# Side-chain swaps in a minibinder against a bacterial cupin

The surface that the binder covers on its target, a bacterial cupin domain-containing protein, consists mostly of loops, bordered by a strand and a helix. The 66-residue minibinder meets it with two helices and their connecting loop.

Target: MAMKKRTTEPKILCGIPQDVDATVLGTHLSDKKDFFERFLLMNEAILQNAPFHVAVHIIKGIATPPDPYVKAHCHPDFDEIGLVIGPKDELEYEIILDGKENRIKSPAAVYIPAGTYHRARALSGNGAYVCILLDPKGPHAANVDIILGTQLTEG

Starting binder: GPATKEEREAVQKKYEDFQKRFEAQVAEMKKNGQSPDLSKASPEVRALMEEVRAEMRANRAADRAN

A model of the two together, with the target as the first chain:
Amino acid sequence: MAMKKRTTEPKILCGIPQDVDATVLGTHLSDKKDFFERFLLMNEAILQNAPFHVAVHIIKGIATPPDPYVKAHCHPDFDEIGLVIGPKDELEYEIILDGKENRIKSPAAVYIPAGTYHRARALSGNGAYVCILLDPKGPHAANVDIILGTQLTEG
Amino acid sequence: GPATKEEREAVQKKYEDFQKRFEAQVAEMKKNGQSPDLSKASPEVRALMEEVRAEMRANRAADRAN
Repeated sequence: MAMKKRTTEPKILCGIPQDVDATVLGTHLSDKKDFFERFLLMNEAILQNAPFHVAVHIIKGIATPPDPYVKAHCHPDFDEIGLVIGPKDELEYEIILDGKENRIKSPAAVYIPAGTYHRARALSGNGAYVCILLDPKGPHAANVDIILGTQLTEG
Repeated sequence: GPATKEEREAVQKKYEDFQKRFEAQVAEMKKNGQSPDLSKASPEVRALMEEVRAEMRANRAADRAN
């Protein structure tokens, strides 16, 4: 049986646009949204044995808060870091942690331990929200077994 | 060894029950002008989420040991 190995060499990975569709992204509602673009920056589909799952929403000028576009969920197997990126106070996000609603402004980081019921939503401004899943083990590079509260991954 | 399909499905079912119950309580908290928080949920819902989290941790530990 071949052992999975991480690359030991430096890599540069170009972001891959992802459709925002519930059949592809189980936590997202099926509506296409004009105010952000989503890119996959790293996972096992892009980099074999990737040590992280990294995705980003590029926020394209929000004047008024949109309706929620992501379902609240938790990750059973790994911790998450959410980064609210932009010039000071220029991007505002709603972060829900175990039901508790928090409004935060760029630049900020949110540490979300495995099992925390959470949701993120842009409220206003421009910038990026980066989602980093720490040391996702096994086949979750294609979202297999990485999200509860959405769909179970194929077995 | 790694968590079985049955163990993962059992956790998923408990989680779905938690999600349904907690979201109903969140809606009620909002109707009553209260800020939603898992710590304010009923003892049954809090206990259910503690079970789910414990099982997630056990499955995670088993998977990482392999």

All structures are computed, and whether a swap helps, harms or preserves binding is likewise predicted rather than measured. Each variant is built on the reference, the best design so far, and compared with it.

## Arg60His/Arg64Tyr

The bottom line on Arg60His/Arg64Tyr is much poorer predicted binding. In the reference, these second-helix arginines hydrogen-bond to the target's backbone and form salt bridges, Arg60 with target Asp79 and Arg64 with target Asp135. The variant cannot be placed reliably. Removing positive charge beside an acidic patch is a plausible cause, though the swaps cannot be separated.

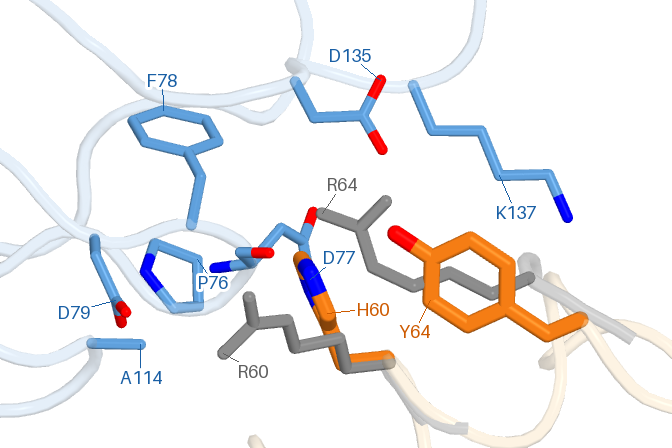
Arg60His/Arg64Tyr overlaid on the reference pose near target Asp77, Asp79 and Asp135, with old side chains gray, new ones orange and target residues blue. In every panel, a dashed line is a polar contact in that particular model; a bond that most other predictions lack is treated as absent in the text.

## Val11Leu/Leu38Lys

Owing to Val11Leu/Leu38Lys, the modelled complex weakens sharply. Binder Val11 only grazes target Leu148, whereas Leu38, in the connecting loop, rests against target Asp98 and shares a backbone hydrogen bond with it. Lysine could keep that bond in principle, but no dependable pose emerges to show which swap is responsible.

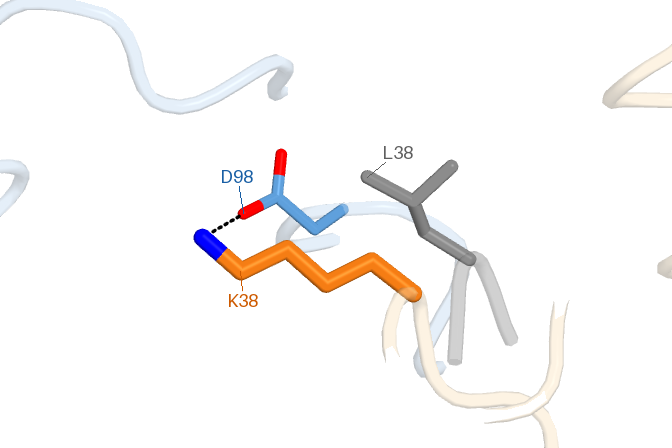
Leu38Lys beside target Asp98.

## Asp37Ala

Asp37Ala in the binder, compared with the reference, produces far looser predicted binding. The loop aspartate lies against target Lys100 and pairs with its charge. Alanine offers no charge and little surface, which may explain why the variant finds no settled position.

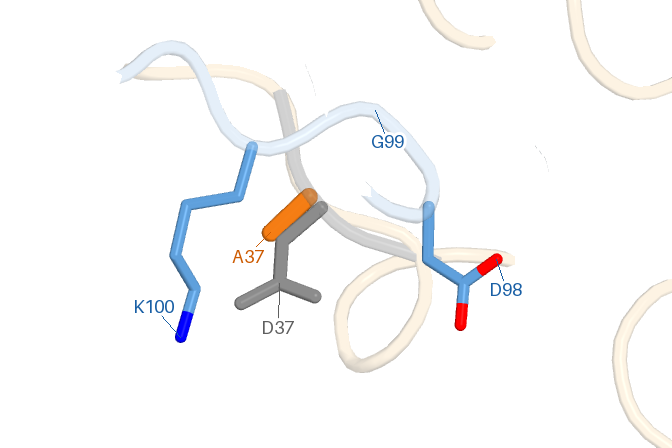
Asp37Ala overlaid on the reference pose near target Asp98, Gly99 and Lys100.

## Phe22Trp/Arg60Lys

Grafting Phe22Trp/Arg60Lys onto the reference greatly loosens its predicted grip. Phe22, in the binder's first helix, fits against target Asp98, Gly99 and Tyr117. Tryptophan might crowd that site, while lysine keeps the charge of Arg60 with fewer hydrogen-bond donors. With the pose uncertain, both explanations remain conjecture.

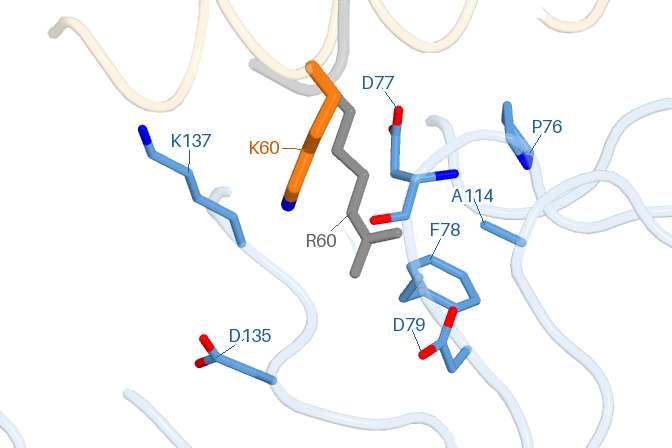
Arg60Lys overlaid on the reference pose near target Asp77 and Asp79.

## Glu23Ala/Asp63Glu

For Glu23Ala/Asp63Glu, the verdict is much poorer computed binding. Alanine cannot make the hydrogen bond from binder Glu23 to target Tyr117, and glutamate at 63 retains a negative charge where the binder approaches target Asp77. Either could matter, but the variant yields no trustworthy pose.

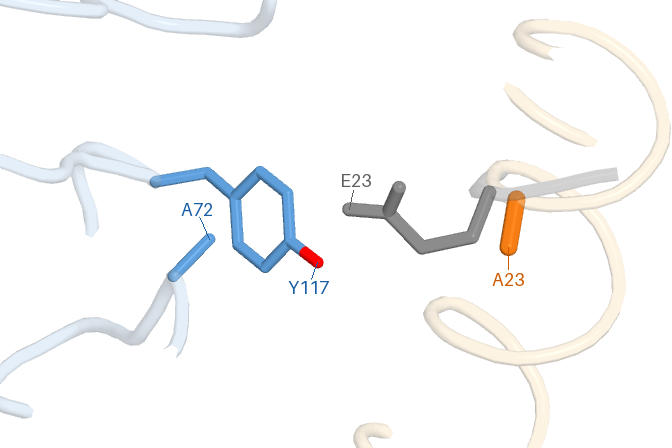
Glu23Ala overlaid on the reference pose near target Ala72 and Tyr117.

## Arg8Glu/Gln19Phe

With Arg8Glu/Gln19Phe, the predicted complex weakens greatly. Binder Arg8 only brushes target Asp77, while Gln19 touches target Tyr117 and hydrogen-bonds to the backbone of target Ala72. The variant's placement is unresolved; charge repulsion at 8 or excess bulk at 19 might contribute.

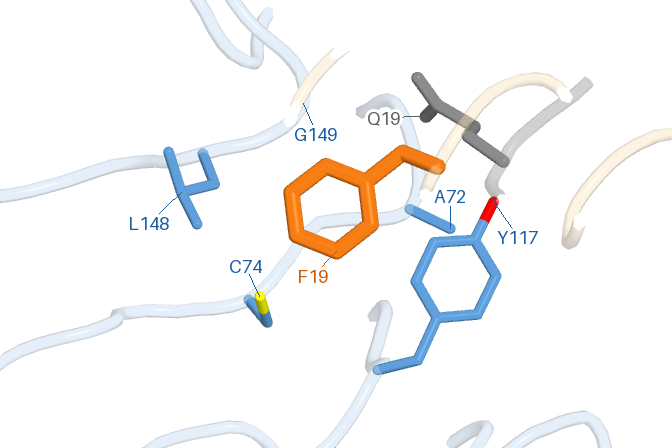
Gln19Phe overlaid on the reference pose near target Ala72, Cys74 and Tyr117.

## Asp37Glu

Relative to the reference, Asp37Glu produces looser predicted binding, again without a reliable pose. The charge that pairs with target Lys100 is preserved, but sits farther from the binder's backbone. Together with the alanine result, this suggests that the loop prefers the geometry of aspartate.

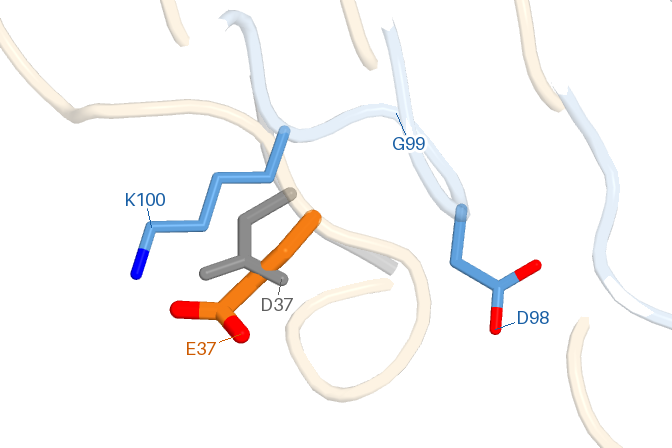
Asp37Glu near target Asp98, Gly99 and Lys100.

## Pro2Lys

Adding Pro2Lys to the reference greatly loosens its modelled grip. Pro2, near the binder's amino terminus, has no persistent contact with the target, yet the variant cannot be positioned with confidence. The contacts do not explain this, which argues for caution in interpreting the other unresolved poses.

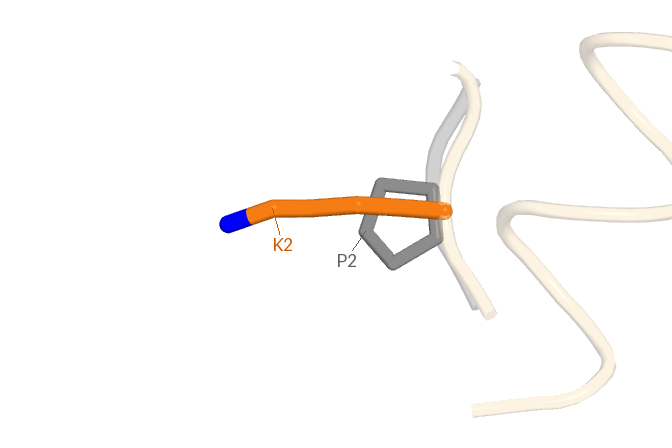
Pro2Lys overlaid on the reference pose, with no target residue close enough to be drawn.

## Met56Phe

The net result of Met56Phe is improved predicted binding. In the second helix, methionine lies against target Cys74, Pro76 and Leu148; phenylalanine keeps these partners and also reaches target Gly115. A broad, rigid ring probably covers this largely nonpolar patch better, even though binder Arg60 loses its salt bridge to target Asp79. This variant becomes the reference.

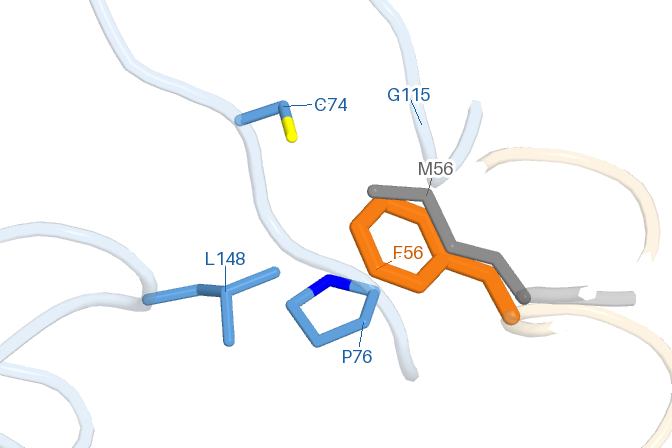
Met56Phe among target Cys74, Pro76, Gly115 and Leu148.

## Phe56His/Arg60Lys

Owing to Phe56His/Arg60Lys, the computed complex weakens sharply. The smaller, more polar histidine touches target Pro76 and Asp77 but leaves Cys74, Gly115 and Leu148, and lysine only skims Asp77. The binder shifts, and its Arg64 loses bonds to target Asp77 and Asp135. Poorer nonpolar coverage may contribute, but Arg60Lys shares the suspicion. The reference stands.

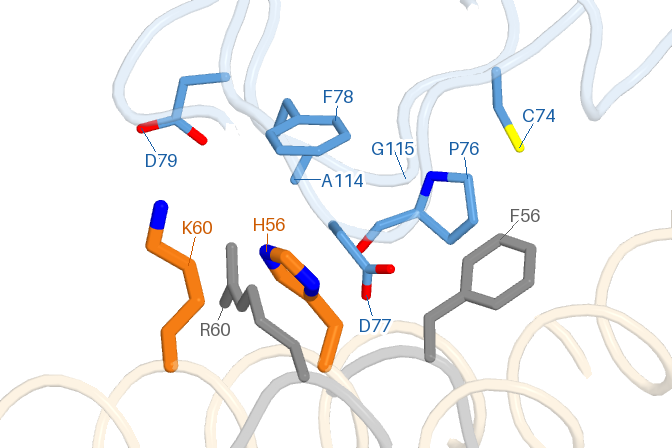
Phe56His/Arg60Lys near target Cys74, Pro76, Asp77 and Gly115.

## Arg8Val/Asp37Glu

Compared with the reference, Arg8Val/Asp37Glu gives looser predicted binding. Binder Arg8 now rests on target Pro139, a contact that the shorter valine gives up. Glu37 still touches target Lys100 but forms no salt bridge. Binder Arg60 recovers its bridge to target Asp79, apparently without offsetting these losses, and neither swap is kept.

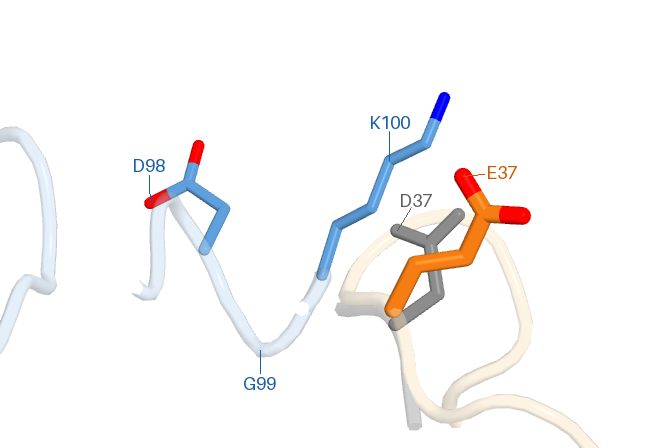
Asp37Glu beside target Asp98, Gly99 and Lys100.

## Arg53His

Grafting Arg53His onto the reference severely loosens its predicted grip. From the second helix, the arginine forms a salt bridge with target Asp98 and hydrogen-bonds to the backbone of target Gly115. Histidine is shorter and mostly neutral, so it probably cannot serve both partners, and no credible pose results.

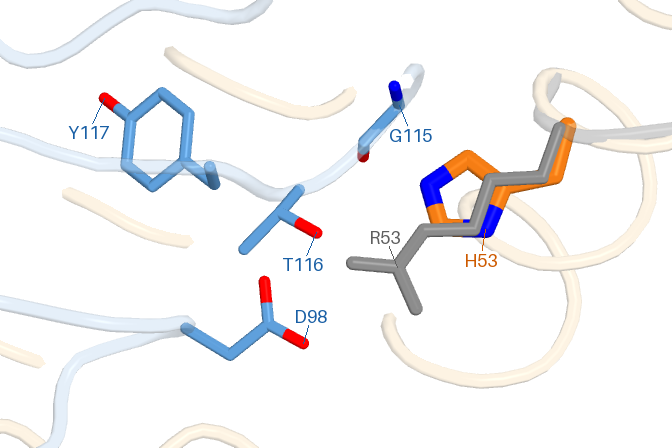
Arg53His overlaid on the reference pose near target Asp98 and Gly115.

## Glu16Leu/Phe18Trp

The bottom line on Glu16Leu/Phe18Trp is improved predicted binding. Binder position 16 trades a glancing contact with target Thr153 for equally light ones with Ile147 and Leu148, while Trp18 takes over against target Tyr117. A greasier edge or a larger ring could account for the gain. It comes although binder Tyr15 leaves Tyr117 and Asp37 loses its salt bridge to target Lys100, so that bridge seems dispensable here. Both swaps enter the reference.

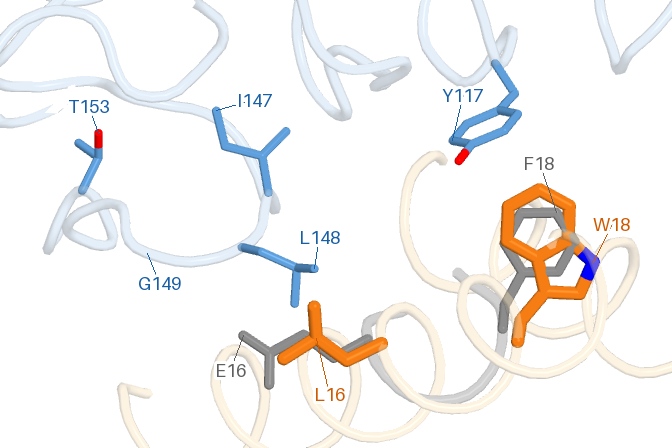
Glu16Leu/Phe18Trp near target Tyr117, Ile147, Leu148 and Thr153.

## Tyr15Phe/Phe56Tyr

With Tyr15Phe/Phe56Tyr, the modelled complex weakens. Binder position 15 loses a hydroxyl and keeps target Cys74, exchanging Ile146 for Tyr117 and Leu148. Position 56 gains a hydroxyl and adds target Leu148 to its contacts. A salt bridge that the reference makes between binder Arg64 and target Asp77 disappears. The contacts give no clear explanation, although the new hydroxyl may suit its nonpolar surroundings poorly. The reference is unchanged.

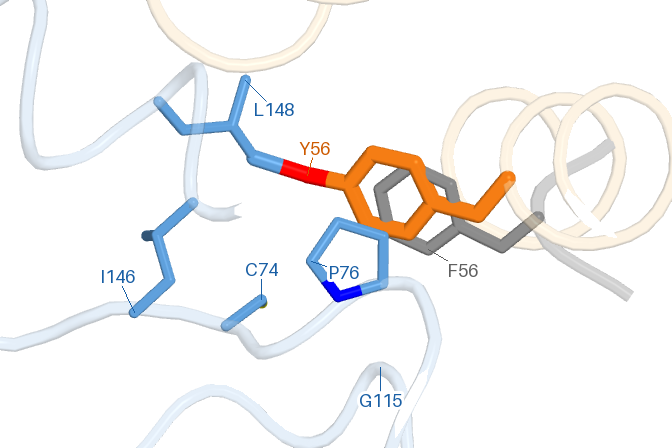
Phe56Tyr near target Cys74, Pro76, Gly115 and Leu148.

## Gln19Val/Phe56Trp

Gln19Val/Phe56Trp, set against the reference, produces tighter predicted binding. Valine stays against target Tyr117 without the hydrogen bond glutamine now makes to it, and tryptophan covers target Cys74, Pro76 and Gly115 as phenylalanine did. Binder Tyr15 gains a hydrogen bond to the Cys74 backbone. The Arg64 bridge to target Asp77 is lost here too, so its loss need not be decisive. Fuller nonpolar packing may explain the gain, though neither swap is isolated. Both are carried forward.

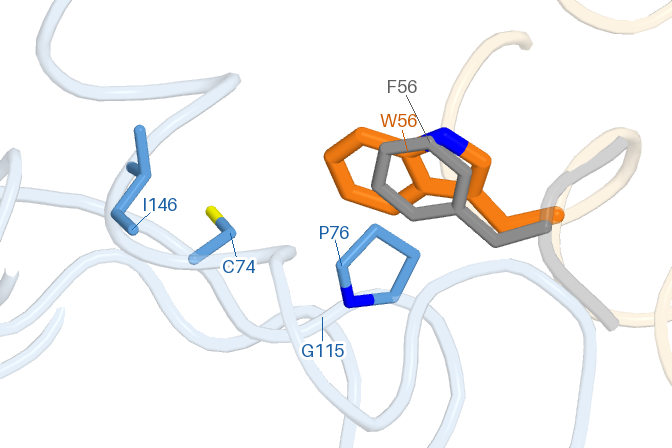
Phe56Trp near target Cys74, Pro76 and Gly115.

## Arg8Thr/Tyr15Phe

Introducing Arg8Thr/Tyr15Phe greatly loosens the reference's predicted grip and leaves the pose undetermined. Threonine is probably too short to reach target Pro139 as arginine does, and phenylalanine lacks the hydroxyl that presumably links binder Tyr15 to the backbone of target Cys74. Either loss could matter, and the reference is retained.

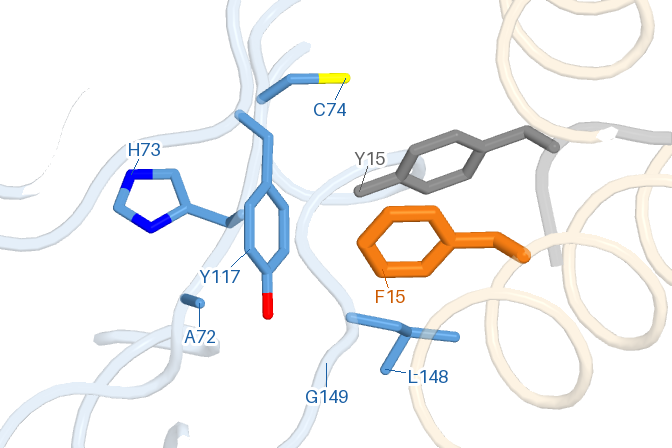
Tyr15Phe near target Ala72, His73, Cys74 and Tyr117.

## The final design

The best design carries Glu16Leu/Phe18Trp/Gln19Val/Met56Trp. It is predicted to bind far better than the starting binder, with a confidently modelled interface.

Final binder: GPATKEEREAVQKKYLDWVKRFEAQVAEMKKNGQSPDLSKASPEVRALMEEVRAEWRANRAADRAN

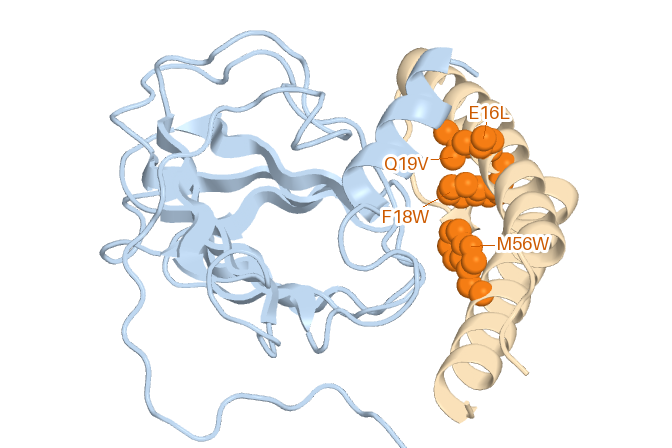
The final complex, with the target pale blue, the binder pale orange and side chains that differ from the start as orange spheres.

## What this target wants from a binder

The predictions favor a large, hydrophobic aromatic side chain at binder position 56, over target Cys74, Pro76 and Gly115. Phenylalanine improves on methionine by itself, and tryptophan appears in the best design. Around target Tyr117, they favor the binder's Trp18, Val19 and Phe22, with Glu23 supplying a hydrogen bond and Leu16 at the interface's edge, although these individual contributions are unresolved.

The favored polar contacts depend on reach as well as charge. Binder Arg53 bridges target Asp98 and Gly115, Arg60 and Arg64 face the acidic patch of Asp77 and Asp135, and Lys30 pairs with target Glu101. In the binder's loop, Asp37 sits against target Lys100 and Leu38 bonds to the Asp98 backbone. Binder Tyr15 holds target Cys74, and Arg8 reaches target Pro139.

The clearest swaps to avoid are histidine at 53, alanine or glutamate at 37 and, for unexplained reasons, lysine at 2. On weaker evidence from paired swaps, the predictions also discourage histidine or tyrosine at 56, phenylalanine at 15, and replacing the arginines at 8, 60 and 64.